Sequence changes in a nanobody designed against Q9LMT1

The target is the protein with UniProt accession Q9LMT1.

Target sequence: MLEKESDLTAMEKPNNKHAADSFSSEDLVSPVKKAKKSEEVSGGGEAVAAVGNREAEEDKPSFVSEEKKEFLVEADVAEDKGARHTMEDVWVVLPDASLDFPGTLRCAHFAIYDGHGGRLAAEFAKKHLHLNVLSAGLPRELLDVKVAKKAILEGFRKTDELLLQKSVSGGWQDGATAVCVWILDQKVFVANIGDAKAVLARSSTTNELGNHTEAGNPLKAIVLTREHKAIYPQERSRIQKSGGVISSNGRLQGRLEVSRAFGDRHFKKFGVSATPDIHAFELTERENFMILGCDGLWEVFGPSDAVGFVQKLLKEGLHVSTVSRRLVKEAVKERRCKDNCTAIVIVFKRV

Starting nanobody, numbered sequentially along the chain: QVQLVESGGGLVQAGGSLRLSCAASGFTFSRYAMGWYRQAPGKQRELVAAIYSKGSTRYGDFVKGRFTISRGNAKNTVYLQMNSLSVEDTAVYYCAAEVTKEDSATGWYYTEYYWGQGTQVTVSS

The predicted pose of the binder on its target:
């Protein structure tokens, strides 16, 4: 037992490739959907009212008066290796993520993969996860939440299966956590394995009444992800049933803090899983933006703190590219984050 | 129910030291960021120091190395050691926690700031 643990940790990390090679400005560009503005004006109401049906209470049911609004998705990423010699974070920003799977549903995809033991697992996930999710049947024509969640679940399973095969043949011991977003039409899907986090900034009905003196109308920070650490009860139970030992420092076999990840092939037999938590919600006028971050960001920002920081910059009229850069700069330069720090800011603008 | 109780304030001569304590309850202390803020008469509340769950710290610019924040997770307590105090440090000092809780009605996990009642620090010249 003891010898196996030290052997797993003695694996040399891959040579450090700067994350700039994985950061491409072409991946960040998406056309603004001009037609959505006209559609939003012409047809925001529920189809029930448009069918000409007459409700017993009145001609127009109250739920029909709540119209869907078209929105634009503007997103950007920033990264910094912090005090580390290597960058093991990898990211995806695809405001138009249709690829070779055309359809009438708008499809956007954003992800952060936080690599450990090297960046090979994170790079593999960047290359394969979204393609595997599309291939597993992510809806492209008619939105179906159950079908979308099933496709995401299968995409994670397939990606890990292929990564583990590649890890055997290539001698990889790398792993990666993930926080992923898919936007299909007006519905957002958030999937995670590990300790990277997604936070939603949402307006509240009490914001106008409960103003703070220095912040105006602050947005609420909603944590959309649950962390997967070996010490947490559900994760601990699975690990222990699989024969894993959680040491006094909270690590599986003395080595791995996270309980879910892609890769980590020597830990899979001890209950490390690539099965994601998946959460979905509908975009309305209340959802202002999301922040995706690796654990480095959240070590120096609480969720409300980060939402307030981003909100302030957006109210000043700064573009999302500047906002994401300033968020990471604050984390690394001013707050002295020592780990790799990556953040994606996703802004929902009504048109 | 989140509760934050400050202690250790008082009157001190310029150049002196004070140690503030904040006892926390009603949440899993080790998971969340804790901080100290201050508010002098006629001024806005400002950050003095923050400490995050893994021990990273942050200080307001005016601290200039004079104050140290620390946490005792076994005792659910956050501390502020204040050295080389000056008259400009006179203020009410507030303990704060940034805590995420599930809203049972919606199932969403909301993050809010929680505040203590404050402790007065007065520095005489």
């Amino acid at each position: 037992m003891l010898e196996k643990e030290s052997d797993l940790t003695a694996m040399e990390k891959p040579n450090n490739k700067h994350a700039a090679d994985s950061f491409s400005s072409e991946d960040l560009v998406s056309p603004v959907k001009k037609a959505k503005k006209s559609e939003e004006v012409s047809g925001g109401g529920e189809a029930v009212a448009a069918v000409g049906n007459r409700e017993a209470e009145e001609d127009k049911p109250s739920f029909v008066s709540e119209e869907k609004k078209e929105f634009l998705v503007e997103a950007d990423v920033a990264e910094d290796k912090g005090a580390r010699h290597t960058m093991e974070d990898v990211w995806v920003v695809l405001p138009d993520a249709s690829l070779d799977f055309p359809g009438t549903l708008r499809c956007a995809h954003f992800a952060i993969y936080d690599g450990h033991g090297g960046r090979l697992a994170a790079e593999f996930a960047k290359k394969h996860l979204h393609l595997n999710v599309l291939s597993a049947g992510l809806p492209r024509e008619l939105l179906d939440v159950k079908v979308a969640k099933k496709a995401i679940l299968e995409g994670f399973r397939k990606t890990d299966e292929l990564l583990l095969q590649k890890s055997v043949s290539g001698g990889w011991q790398d792993g990666a956590t993930a926080v992923c977003v898919w936007i299909l039409d007006q519905k957002v899907f958030v999937a995670n394995i590990g300790d990277a986090k997604a936070v939603l900034a949402r307006s509240s009905t009490t914001n106008e009444l409960g103003n703070h003196t220095e912040a105006g109308n602050p947005l609420k920070a909603i944590v959309l992800t649950r962390e997967h650490k070996a010490i947490y009860p559900q994760e601990r139970s699975r690990i222990q049933k699989s024969g894993g030992v959680i040491s006094s420092n909270g690590r599986l076999q003395g080595r791995l803090e996270v309980s879910r990840a892609f890769g980590d092939r020597h830990f899979k037999k001890f209950g490390v899983s690539a099965t994601p938590d998946i959460h979905a919600f509908e975009l309305t006028e209340r959802e202002n933006f999301m922040i995706l971050g690796c654990d480095g960001l959240w070590e120096v920002f609480g969720p409300s703190d980060a939402v307030g920081f981003v909100q302030k910059l957006l109210k000043e009229g700064l573009h999302v590219s500047t906002v994401s850069r300033r968020l990471v700069k604050e984390a690394v330069k001013e707050r002295r984050c020592k780990d790799n720090c990556t953040a994606i800011v996703i802004v929902f603008k009504r048109v | 129910q989140v509760q934050l109780v400050e202690s250790g304030g008082g009157l001190v001569q310029a150049g002196g030291s004070l140690r503030l304590s904040c006892a926390a309850s009603g949440f899993t202390f080790s998971r969340y960021a804790m901080g100290w803020y201050r508010q002098a008469p006629g001024k806005q509340r400002e950050l003095v120091a923050a400490i995050y769950s893994k021990g990273s710290t942050r200080y307001g610019d005016f601290v200039k190395g004079r104050f140290t924040i620390s946490r005792g997770n076994a005792k659910n307590t956050v501390y502020l050691q204040m050295n080389s105090l000056s008259v400009e440090d006179t203020a009410v000092y507030y303990c704060a926690a940034e805590v995420t809780k599930e809203d049972s009605a919606t199932g969403w996990y909301y993050t809010e700031y929680y505040w203590g009642q404050g402790t007065q620090v007065t520095v005489s010249s």

All structures and all effects of sequence changes are computed predictions, not measurements.

Trial 1 makes the framework change F62S, and with it in place the binder is predicted to bind about as well as the starting design. Neither Phe62 nor Ser62 keeps a contact with the target, so the aromatic ring seems dispensable for binding. The starting design remains the reference, the best design so far, on which each trial builds.

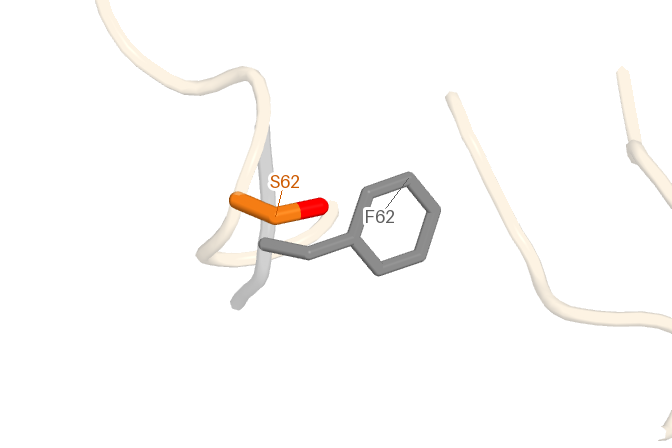
F62S, with no target residue near enough to draw; close-ups show the old side chain in gray, the new in orange and target residues in blue. The close-ups each come from a single predicted structure, whose polar contacts are dashed; the text follows the consensus of the predictions, so the two can differ.

Trial 2 is A105E, in CDR3, which in the model appears to leave the binder worse at binding. Ala105 has no lasting contact, while Glu105 lies against the target's Gly43 in a different pose. A carboxylate with no positive partner may be a liability there. The change is dropped.

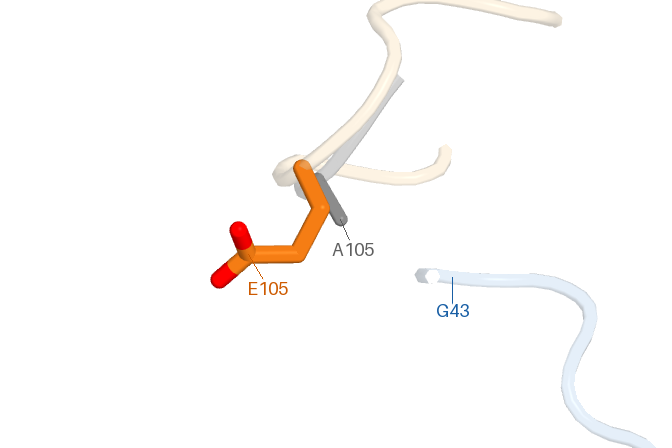
A105E beside the target's Gly43, with the old binder laid onto the new pose.

Trial 3, T100E+A105E+W108F, raises predicted affinity over the reference. The pose changes, and the binder's Glu105 now forms salt bridges with the target's Arg202 and Arg286. Where Trp108 lay against the target's Leu200, Ile222 and Phe281, the smaller Phe108 meets Ile222, Leu224 and His279, still a largely nonpolar surface suited to a ring. Glu100 only grazes the target's Val223, on which Thr100 rested. Since A105E alone does harm, its value seems to depend on companions that let it reach the arginines. All three CDR3 changes enter the reference.

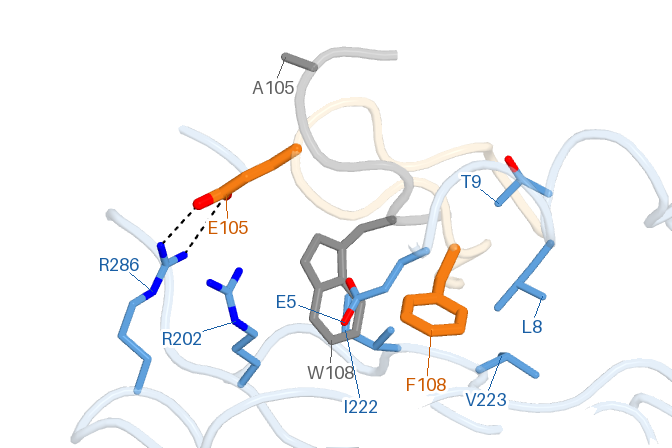
W108F and A105E, with target residues including Arg202, Ile222, Val223 and Arg286.

In trial 4, with Y52I+T106R, the binder's predicted hold loosens greatly. In the reference, Tyr52 of CDR2 rests against the target's Asp21, Ser22 and Val300, and Thr106 of CDR3 brushes the target's Arg202 and Ile222. The variant cannot be placed reliably. Losing the ring or bringing a positive charge near Arg202 could each be responsible, and neither change is kept.

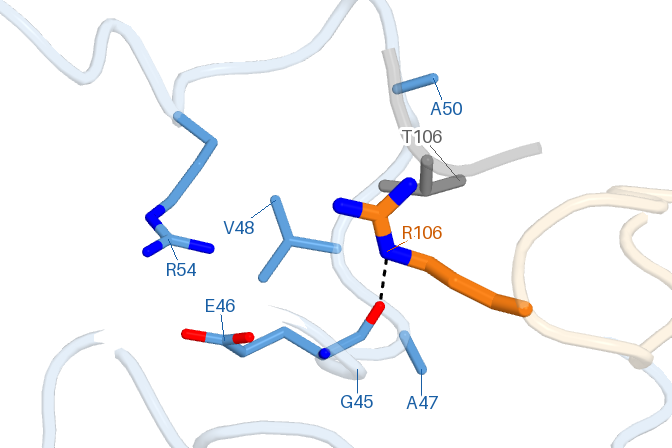
T106R with target residues including Glu46, Val48 and Arg54, the old binder laid onto the new pose.

Trial 5 puts R31S+K101V in place, and the binder is expected to bind far worse. Position 31 in CDR1 and position 101 in CDR3 make no persistent contact before or after. The pose is different, but the contacts do not explain the loss. The reference stands.

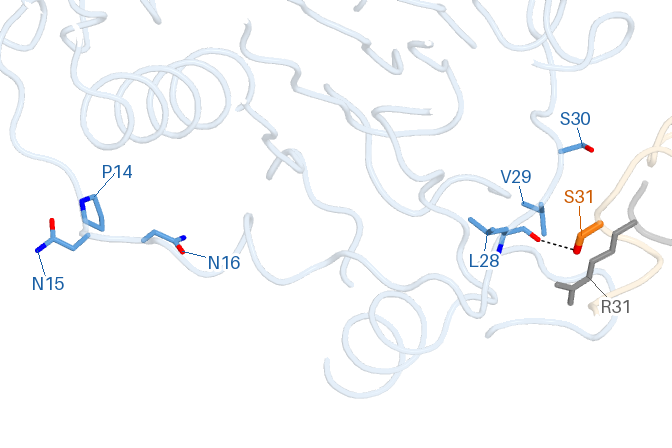
R31S with target residues including Pro14, Asn15, Asn16 and Leu28.

Trial 6, R31S+Y52R+Y113Q, appears in the model to leave the binder much poorer at binding, with no trustworthy pose. Arg31 has no contact to lose, but two interface rings go: Tyr52, and Tyr113 of CDR3, which lies on the target's Phe23 and Ser304. Flexible polar side chains may replace those flat surfaces badly, though the three effects cannot be separated. The set is discarded.

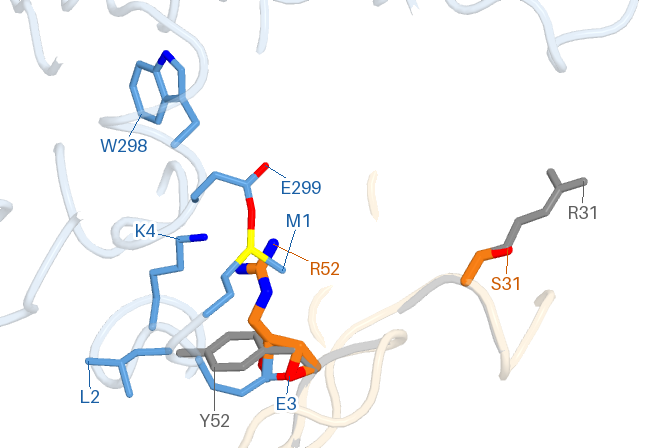
Y52R and R31S with the target's Met1 to Lys4, Trp298 and Glu299, the old binder laid onto the new pose.

Trial 7, F27S+R31S+K101V, sharply lowers predicted affinity against the reference. Phe27 in CDR1, like the other two replaced residues, has no regular target partner, and the variant finds no reliable pose, so contacts offer no explanation. Nothing is carried forward.

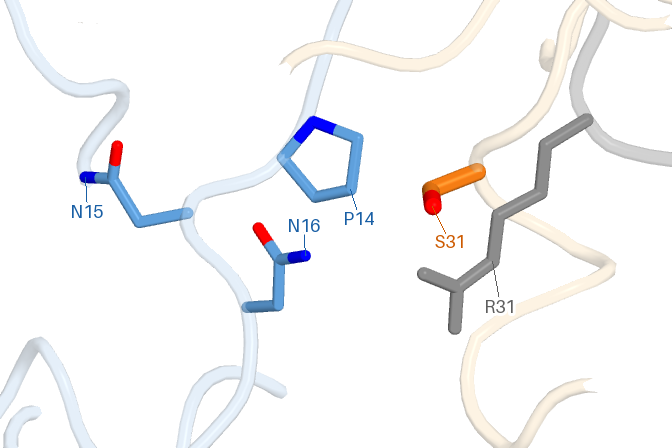
R31S with the target's Pro14, Asn15 and Asn16.

In trial 8, with F27S+R31D+K101V, the modelled hold tightens. None of the three positions engages the target steadily, but the pose shifts: the binder's Tyr32 gains contact with the target's Pro303, its Tyr52 reaches the target's Glu299, and its Lys54 forms a salt bridge with the target's Asp295. The only difference from trial 7 is aspartate instead of serine at 31, so that choice matters in this background, presumably through loop shape or overall charge. This design becomes the reference.

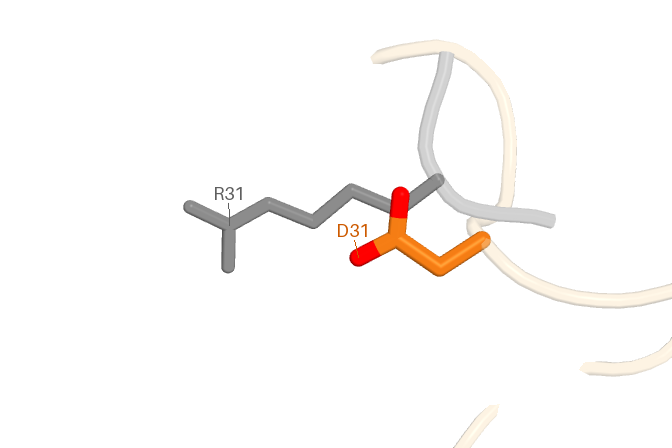
R31D, with the old binder laid onto the new pose and no target residue near enough to draw.

Trial 9 puts D31S+A33V into CDR1, and the binder is predicted to bind far worse. Neither Asp31 nor Ala33 holds a target contact, and the variant's placement is uncertain. Loss of the aspartate would fit trials 7 and 8, but the bulkier valine might also disturb the loop. Both changes are dropped.

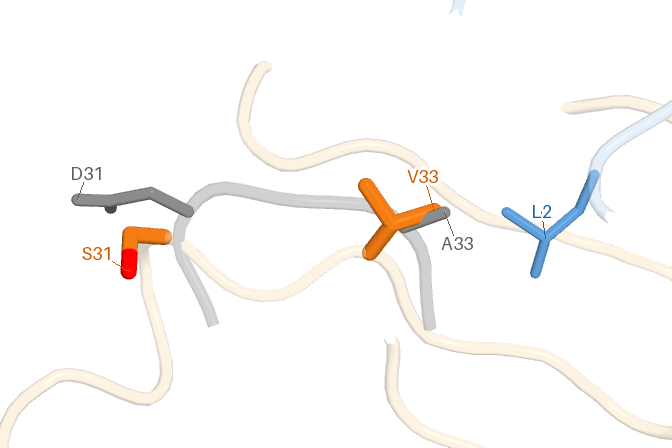
D31S and A33V with the target's Leu2, the old binder laid onto the new pose.

Trial 10, F29E+D31S+S104E+Y109W, appears in the model to make the binder better at binding. Trp109 in CDR3 retains the backbone hydrogen bond that Tyr109 made with the target's Val223, and also leans on the target's Arg226, a common pairing for an aromatic ring. The other three positions have no stable contacts before or after. Ser31 is evidently tolerated here, perhaps because the new glutamates make up for the lost negative charge. No single change can take the credit, and all four enter the reference.

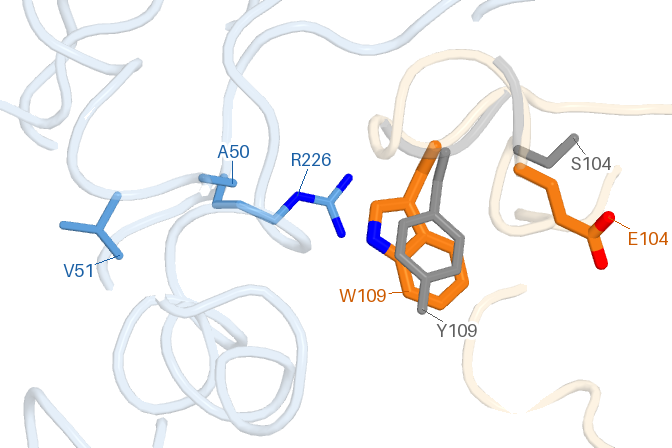
Y109W and S104E with the target's Ala50, Val51 and Arg226.

Trial 11, T28I+E29F+V101T, keeps predicted affinity near baseline. The changed positions still have no lasting target partners, although a shift in pose brings the binder's Trp109 against the target's Val223. Glu29 therefore seems inessential, at least in this company. The reference stays.

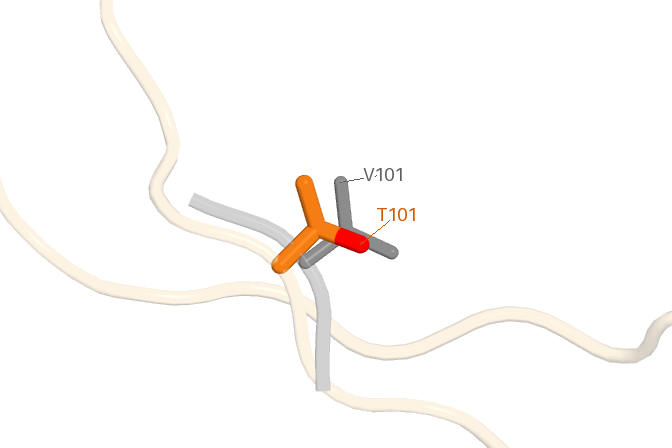
V101T, with no target residue near enough to draw.

In trial 12, with W109Y+Y114H, the computed hold is essentially unchanged. Tyr109 keeps the backbone bond to the target's Val223 and exchanges contact with the target's Arg226 for Ser22 and Phe23, including a hydrogen bond to the Ser22 backbone. Binder position 114 stays unengaged. Neither change is adopted.

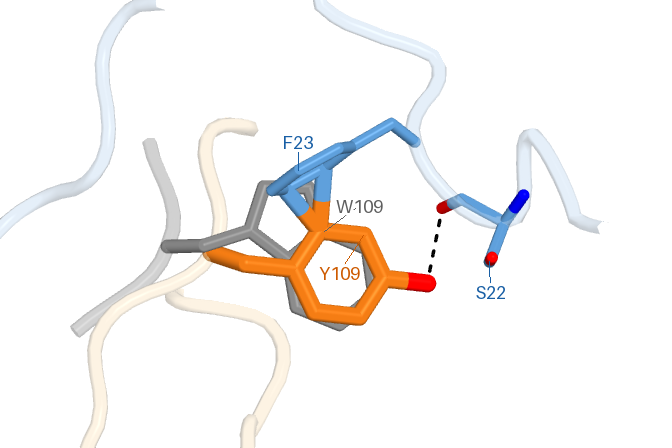
W109Y with the target's Ser22 and Phe23, the old binder laid onto the new pose.

Trial 13 puts G60A+W109Y in place, and the binder is expected to bind about equally well. Framework position 60 makes no sustained contact either way. This time Tyr109 both bonds to the target's Val223 and rests on its Arg226, just as tryptophan does, suggesting that either ring serves. The reference is retained.

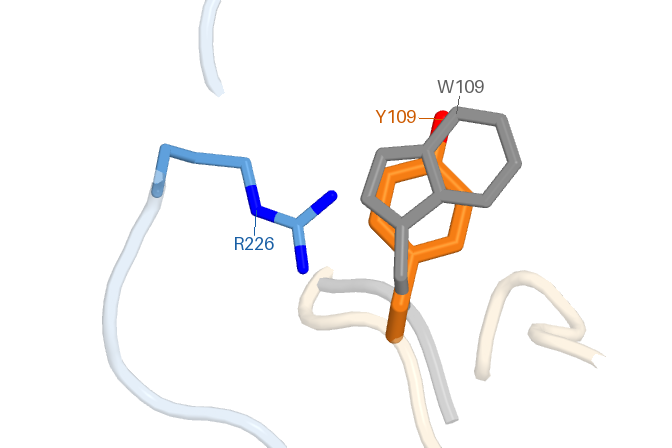
W109Y with the target's Arg226.

Trial 14, E100L+E105Q+W109K, appears in the model to leave the binder far worse at binding. In the reference, Glu100 forms a salt bridge with the target's Arg226, and Glu105 with the target's Arg202 and Arg286. These are lost in a different pose, where Leu100 meets the target's Val223 and Gln105 the target's Val51. Lys109 preserves the backbone bond to Val223 and reaches the target's Asp21 and Lys17 backbone. Removing acids and adding a base probably suits this arginine-rich surface poorly, though the individual costs are unknown. The changes are rejected.

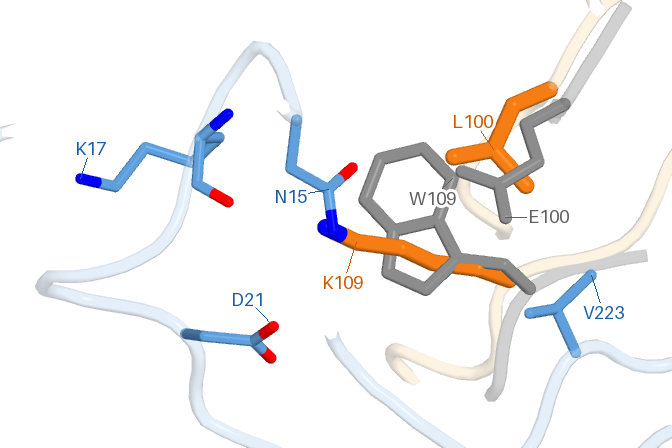
W109K and E100L with the target's Asn15, Lys17, Asp21 and Val223, the old binder laid onto the new pose.

The best design overall is that of trial 10, predicted to bind far better than the start, with a confidently modelled interface. It carries F27S+F29E+R31S+T100E+K101V+S104E+A105E+W108F+Y109W.

Final sequence: QVQLVESGGGLVQAGGSLRLSCAASGSTESSYAMGWYRQAPGKQRELVAAIYSKGSTRYGDFVKGRFTISRGNAKNTVYLQMNSLSVEDTAVYYCAAEVEVEDEETGFWYTEYYWGQGTQVTVSS

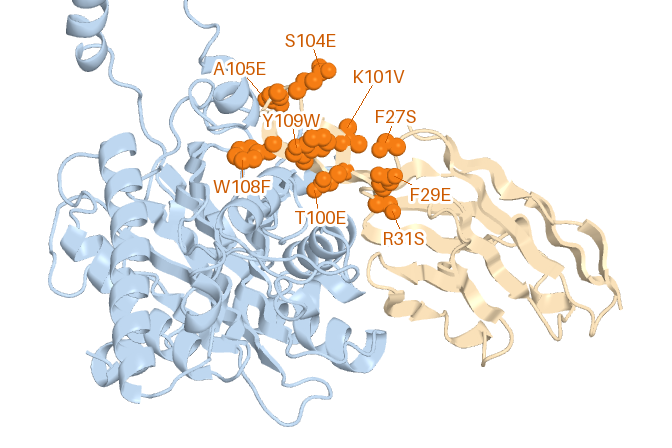
The whole final complex, with the target pale blue, the binder pale orange and side chains that differ from the start as orange spheres.

For this target, the predictions favor an acidic, aromatic CDR3 laid along the target strand from Lys220 to Val223. The binder's Trp109 and Thr111 pair through their backbones with the target's Val223 and Ala221. Acidic binder side chains meet the target's surrounding bases: Glu100 with Arg226, Asp103 with Lys220, and Glu105 with Arg202 and Arg286. Rings at binder positions 108 and 110 cover the target's Ile222, and position 109 accepts tryptophan or tyrosine.

The target's stretch from Glu299 to Ser304 forms a second patch, met by binder tyrosines at 32, 52 and 113 and by hydrogen bonds from the binder's Glu98 and Thr111. Nearby, the binder's Lys54 pairs with the target's Asp295.

The predictions disfavor combinations that replace Tyr52, strip the CDR3 acids or add positive charge to that loop. They also favor judging changes in context, since the binder's Glu105 and Ser31 each appear both in poorer designs and in the best one.